Shaping a Minibinder to a Bacteriocin Immunity Protein

A glutamine projected from one helix of the target, a bacteriocin immunity protein from Bacilli, meeting the designed binder through both packing and hydrogen bonds. Around it lay leucines, several acidic side chains, a lysine and the target's N-terminal loop. No experimental measurements were used; all structures and binding effects here are computational predictions.

Target sequence: MHLSIQNQLTLLHDLLDEQITYKKVSIDEYKQIKKLVQSIITNRDVEGELLNILPEIYYYGIKGENAQSYFAHITENEQKIKRWLRMINQVKLHQSG

Starting 77-residue minibinder: DILEVVIRDAEEYEGEMSEDDPVFYALTLERLLRRAKREGRFDERQRRRAVAILERMIKRFPGNRKLREVLEKIRAL

A model of the two together, with the target as the first chain:
């Protein structure tokens, strides 16, 4: 993909935000989260704090693909997802600034 | 507008796409178009461009059933 790191972070943010907003997800969306994390984590411009949470988000995607209940998976991880969203937003503001 | 960015990237990148790229773009386009509809900012021209992208991707990857599934979802928006 030719999307910038900033655009990839926006897509990742939107995927996670929609999950906690609507308590809804498909298996394909977990696969998209994993693909975005893999692409972002290899980028030279990624800050160290983001590098710390990206493996957590990837693991969330893996667990989601194998979850018996997507609703339960989202609700059990909601506080983690909110923390990841805050960190992604902080990185987006810093890099654009 | 991230939807416009993804549309333009897909239009430029489709000739270079490999294995799981077409499905990623198809799913992303469908999700962003559905979001635009929920938020009252749906642009029929953007839907038409997304349909054209998926139609070209299906021609390039005719065995990929997921692309056809997503195309139907976009057409139904």
């Amino acid at each position: 993909m030719h999307l910038s790191i900033q655009n990839q972070l926006t897509l990742l943010h939107d995927l996670l935000d929609e999950q906690i907003t609507y308590k809804k997800v498909s298996i394909d969306e977990y696969k998209q989260i994993k693909k975005l994390v893999q692409s972002i984590i290899t980028n030279r411009d990624v800050e160290g704090e983001l590098l710390n949470i990206l493996p957590e988000i990837y693991y969330y995607g893996i667990k989601g693909e194998n979850a018996q209940s997507y609703f339960a998976h989202i609700t059990e991880n909601e506080q983690k997802i909110k923390r990841w969203l805050r960190m992604i937003n902080q990185v987006k503001l810093h890099q654009s600034g | 507008d991230i939807l416009e960015v993804v549309i333009r990237d897909a239009e430029e990148y489709e000739g270079e796409m490999s294995e799981d790229d077409p499905v990623f773009y198809a799913l992303t386009l469908e999700r962003l178009l559905r979001r635009a509809k929920r938020e009252g900012r749906f642009d029929e021209r953007q839907r038409r461009r997304a349909v054209a992208i998926l139609e070209r991707m299906i021609k390039r990857f005719p065995g990929n059933r997921k692309l056809r599934e997503v195309l139907e979802k976009i057409r139904a928006l």

That glutamine was target Q32. Binder helix 2 lay against it with F24, L27 and T28, while helix 1 ran past target M1, H2, L3, N7, T10 and L11. Salt bridges joined binder D20 and D21 to target K35, and binder R35, R38 and K66 to target D14, E18 and D28, respectively. Every mutation was made in the binder, and each mutant was compared with its parent, the best design up to that point.

With V5W/K66N, predicted engagement of the target persisted about unchanged, and the parent was kept. In helix 1, V5 had only grazed target L3 and N7, whereas tryptophan lay against both and reached T10 and L11. In helix 4, N66 gave up the salt bridge to target D28. Gain and loss may have cancelled, or neither may have mattered much.

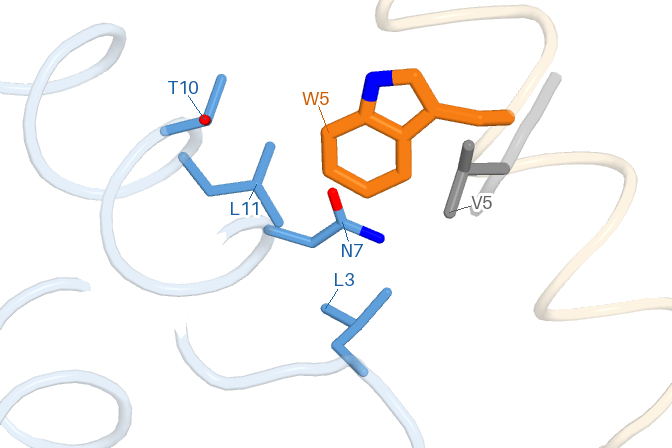
V5W beside target L3, N7, T10 and L11, with the old side chain gray, the new one orange and target residues blue. Here and below, any dashes link polar atoms that lie close in one sampled model; only those that persist from model to model count as bonds in the text.

Following V5T/K66F, the complex showed severely impaired predicted binding. Threonine, like valine, scarcely reached target L3 and N7, and F66 merely brushed target D28. Binder D21 also lost its bridge to target K35. The D28 bridge was again gone, this time perhaps with too little new packing to compensate.

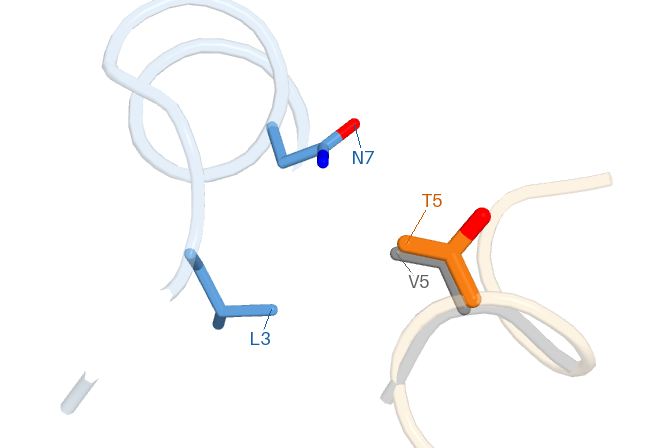
V5T near target L3 and N7.

For N64S/R68Q, the computed binding outlook was positive, and this mutant became the parent. Neither loop position 64 nor helix 4 position 68 held a steady target contact before or after. Elsewhere, binder D9 gained a hydrogen bond to target H2, and binder Y25 settled against target L3. Any benefit was presumably indirect.

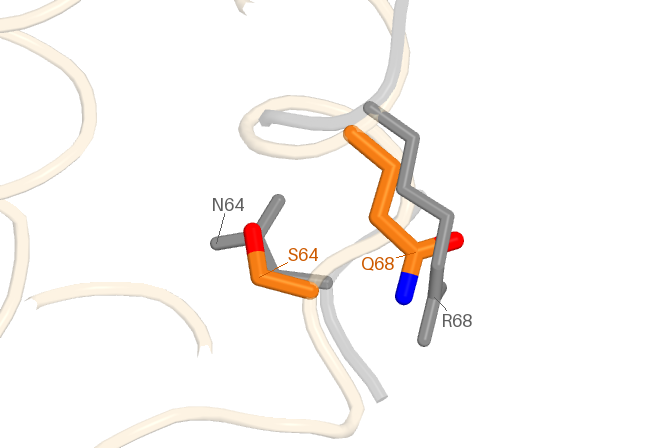
N64S/R68Q, with no target residue close enough to draw.

S18D/L27A was a predicted regression from the new parent. Loop position 18 stayed clear of the target, but alanine at 27 kept only the Q32 contact where leucine had also covered target D28. Binder F24 lost its backbone hydrogen bond to Q32. Thinner packing was a plausible cause, though the mutations were not tested separately.

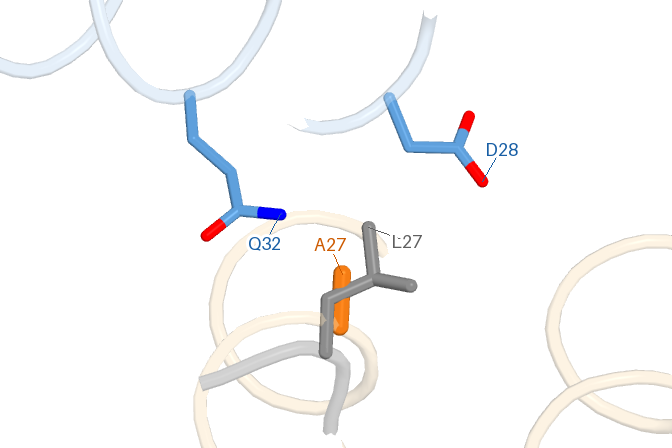
L27A beside target D28 and Q32.

With D20W/Y25R, modelled engagement waned sharply. Binder D20 had paired with target K35 and binder Y25 had rested on target L3, but neither replacement made a lasting contact. Tryptophan offers a lysine no opposite charge, and arginine is a poor partner for leucine, so either could have contributed.

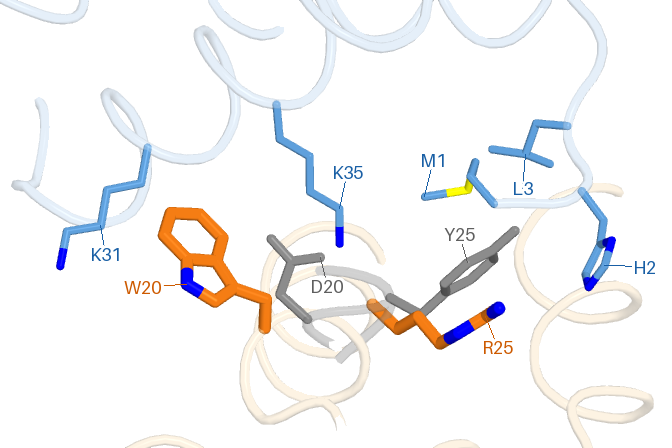
D20W/Y25R with target M1, H2, L3, K31 and K35.

Following R35K, predicted binding improved, and the mutation was carried forward. Arginine at this helix 2 position had by now bridged both target D14 and E18. Lysine kept both bridges and also packed against D14, suggesting that its slimmer tip fitted this acidic pair more closely.

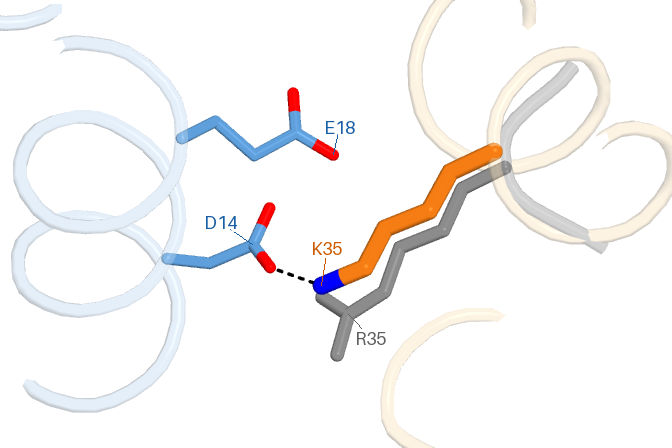
R35K beside target D14 and E18.

The computed outlook for T28Y/K35G was negative. Binder T28 had packed on target L11 and hydrogen-bonded to Q32, and glycine at 35 abandoned the acidic pair. The binder adopted a different pose, with Y28 against target I41, L51 and P55 and hydrogen-bonded to the L51 backbone. A bulky ring, the missing charge or both may have disfavored the original placement.

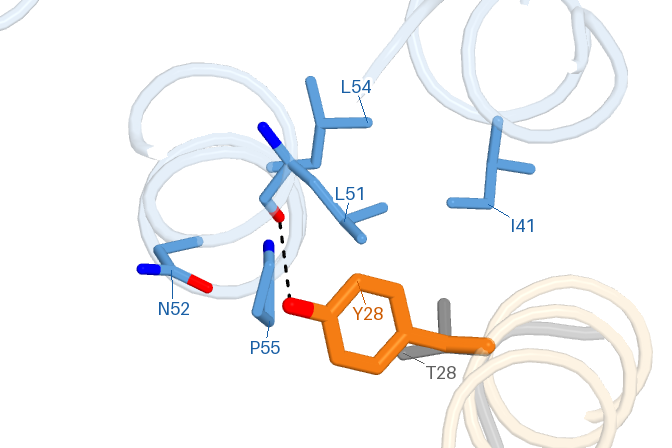
T28Y with target I41, L51, N52, L54 and P55, the old binder laid onto the new pose.

D9F/Y25M fell far behind the parent in predicted binding. Binder D9 had hydrogen-bonded to target H2 and packed on H2 and L3, with binder Y25 also on L3. The mutant could not be placed reliably on the target, so its contacts offered no explanation.

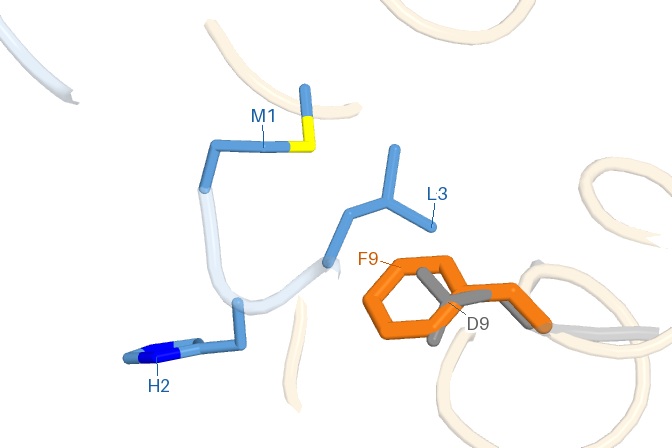
D9F near target M1, H2 and L3.

With K35A/K66R, predicted engagement dropped steeply. R66 preserved the salt bridge to target D28, but alanine at 35 reached neither target D14 nor E18, and binder R31 lost a bridge to D14 as well. Uncovering the acidic pair seemed the likelier cause, although an effect of R66 could not be excluded.

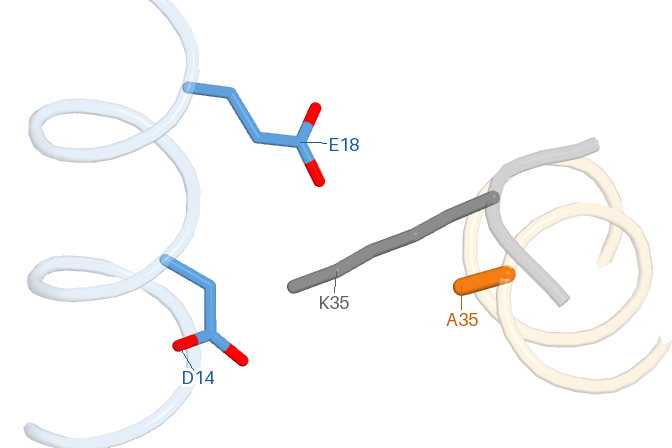
K35A beside target D14 and E18.

Following R38A, the modelled complex showed impaired binding. Truncating this helix 2 arginine removed its salt bridge to target E18, and the bridge from binder R31 to target D14 lapsed too. The acidic patch appeared to favor several long, positive side chains working together.

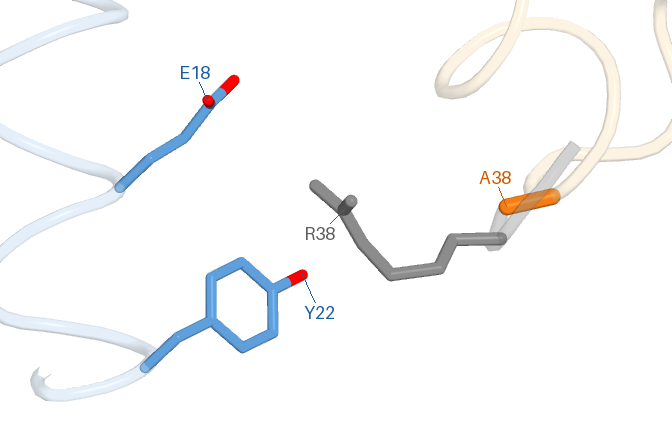
R38A near target E18 and Y22.

For Y13F, the predicted outlook was unfavorable. Phenylalanine kept the tyrosine's packing on target H2 and added M1, while binder E16 gained a hydrogen bond to H2. However, the bridge from binder K35 to target E18 vanished, as did the D9 hydrogen bond and Y25 packing at the target's N-terminus. Removing one hydroxyl may have shifted the wider fit.

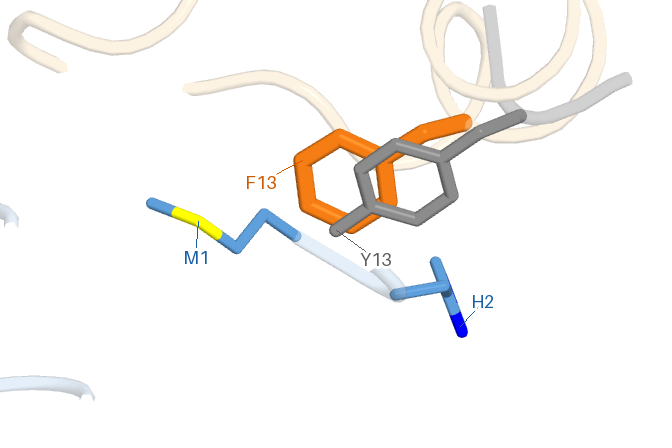
Y13F beside target M1 and H2.

T28V/L32P was a large predicted step back, and it yielded no trustworthy pose. Valine lacks the hydroxyl with which threonine could bond to target Q32. Binder L32 had only skimmed target L11 and D14, but proline tends to break a helix and may have distorted helix 2.

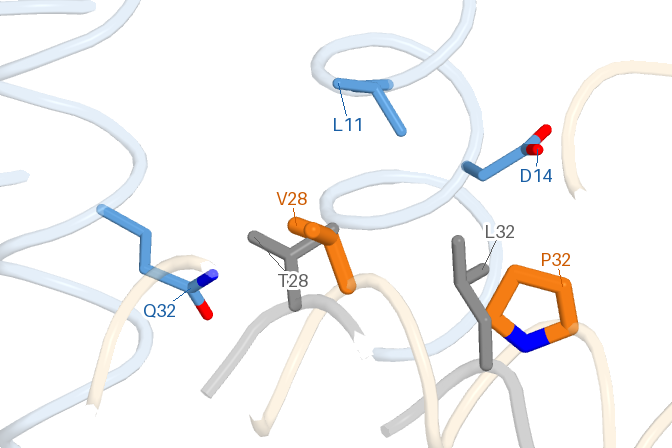
T28V/L32P with target L11, D14 and Q32.

With Y25L/R31H, computed engagement weakened greatly. Leucine at 25 touched target M1 instead of L3. Histidine at 31 still packed on target L15 but replaced the arginine's salt bridge to D14 with a hydrogen bond. Being shorter and mostly uncharged, it probably suited the acidic patch less well, though its share of the loss was unknown.

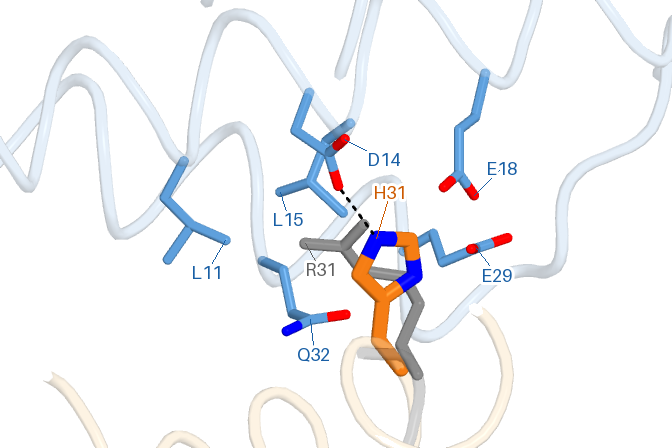
R31H among target L11, D14, L15, E18, E29 and Q32.

Following F24Y, predicted binding was badly impaired. Phenylalanine had nestled among target M1, Q32, K35 and L36. Tyrosine lost both the L36 contact and the backbone hydrogen bond to Q32, and binder L27 also drew away from Q32. The pocket apparently had little room for a polar hydroxyl.

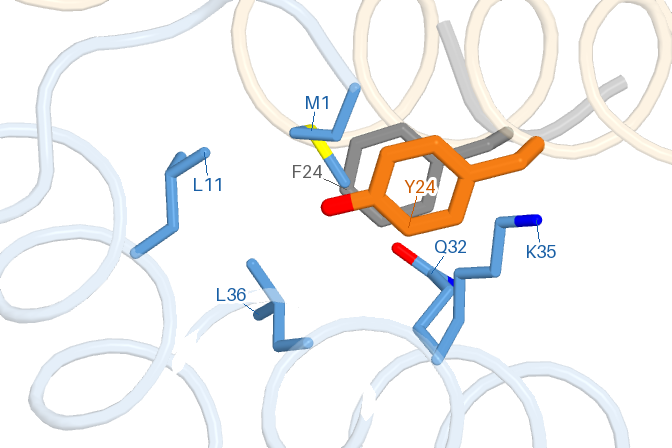
F24Y among target M1, L11, Q32, K35 and L36.

The modelled outlook for I2W/V5M was strongly negative. Tryptophan met the same target residues as isoleucine, N7, T10 and L11, while M5 only grazed N7. Binder V6 left target L11 and binder K35 lost target E18, although R31 gained a bridge to target E29. Extra bulk at the start of helix 1 may have nudged the binder out of position.

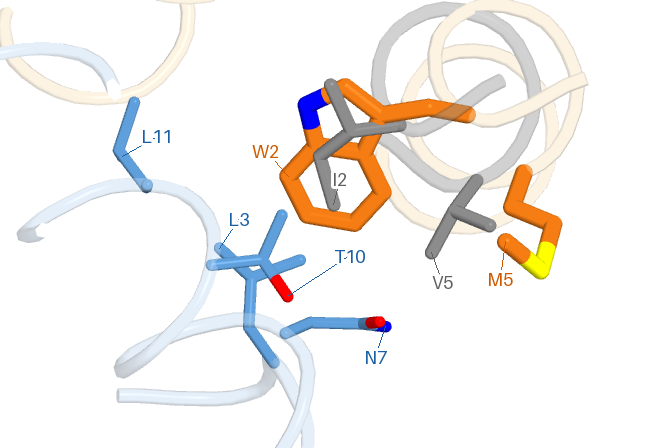
I2W/V5M beside target L3, N7, T10 and L11.

L27Y/K66Y was predicted to be a major regression. Y27 packed on target D28 and hydrogen-bonded to it but left Q32, and Y66 made no steady contact. The new hydrogen bond seemingly could not make up for the lost salt bridge and packing.

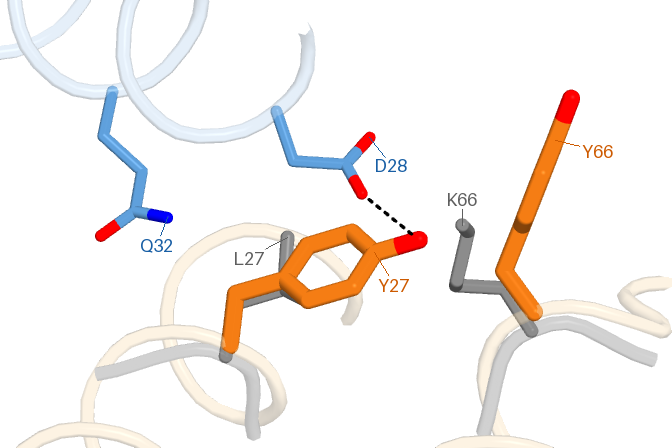
L27Y/K66Y near target D28 and Q32.

With L27I, predicted engagement fell markedly. Isoleucine touched target D28 and Q32 just as leucine had, while contacts around the target's N-terminus were reshuffled. These differences did not clearly explain so large a loss; branching closer to the backbone may have fitted the helix or the surface less well.

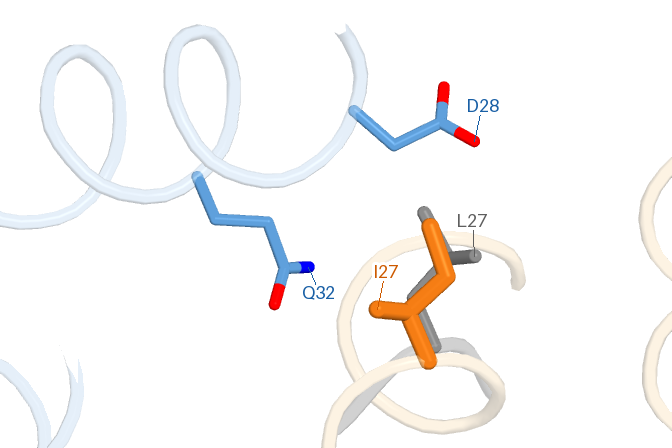
L27I beside target D28 and Q32.

Following P22S/E39R, computed binding improved, and both mutations were retained. Neither helix 2 position made steady contact with the target before or after. Binder Y25 added packing on target M1, while D9 lost its hydrogen bond to target H2, so that bond was evidently dispensable. A subtle shift of helix 2, or more positive charge toward the acidic patch, might have helped.

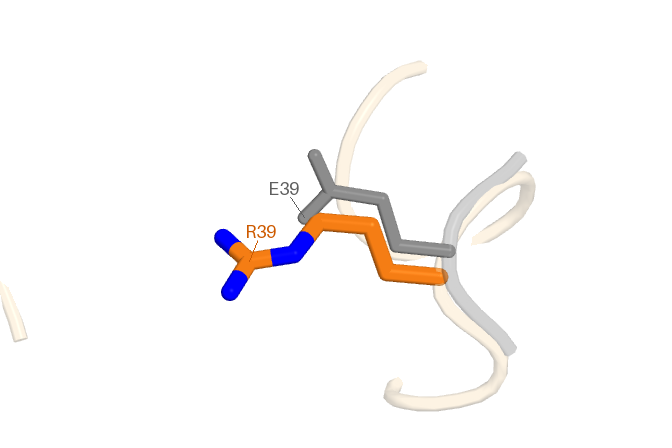
E39R, with no target residue close enough to draw.

This mutant was the best design overall, carrying P22S, R35K, E39R, N64S and R68Q. Its interface was modelled with confidence, and its predicted binding was far better than that of the starting design.

Final sequence: DILEVVIRDAEEYEGEMSEDDSVFYALTLERLLRKAKRRGRFDERQRRRAVAILERMIKRFPGSRKLQEVLEKIRAL

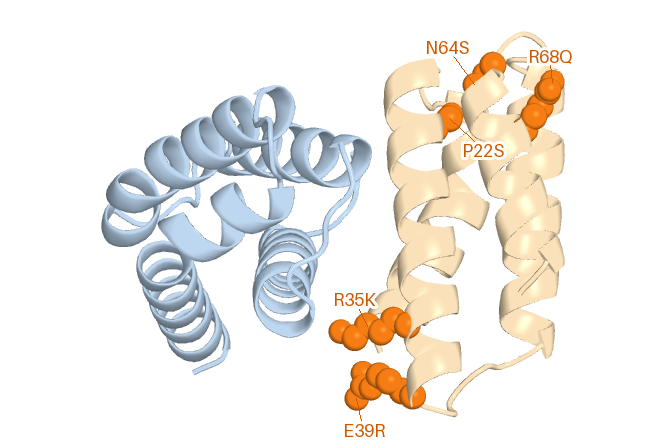
The final complex, with the target pale blue, the binder pale orange and side chains that differ from the start as orange spheres.

The predictions favored a closely fitted center on binder helix 2: phenylalanine at 24 against target M1, Q32, K35 and L36, and leucine at 27 across target D28 and Q32. Even tyrosine at 24 or isoleucine at 27 was costly. Threonine at 28, serving both target L11 and Q32, also seemed preferred, though it was only ever changed alongside another residue.

Around that center, the models favored complementary charge. Target D14 and E18 were best met by binder R31, K35 and R38, with lysine preferred to arginine at 35. Binder D20 and D21 paired with target K35, and binder K66 with target D28, although one mutant lost that last bridge at no net cost. Binder I2 and V6 covered target L11, while D9, Y13 and Y25 held the N-terminal loop, with tyrosine preferred to phenylalanine at 13.

On these predictions, a designer should avoid stripping positive charge from opposite the acidic patch, reshaping the central side chains or putting proline in the middle of helix 2. Positions away from the interface deserved attention too, since they supplied four of the five retained mutations.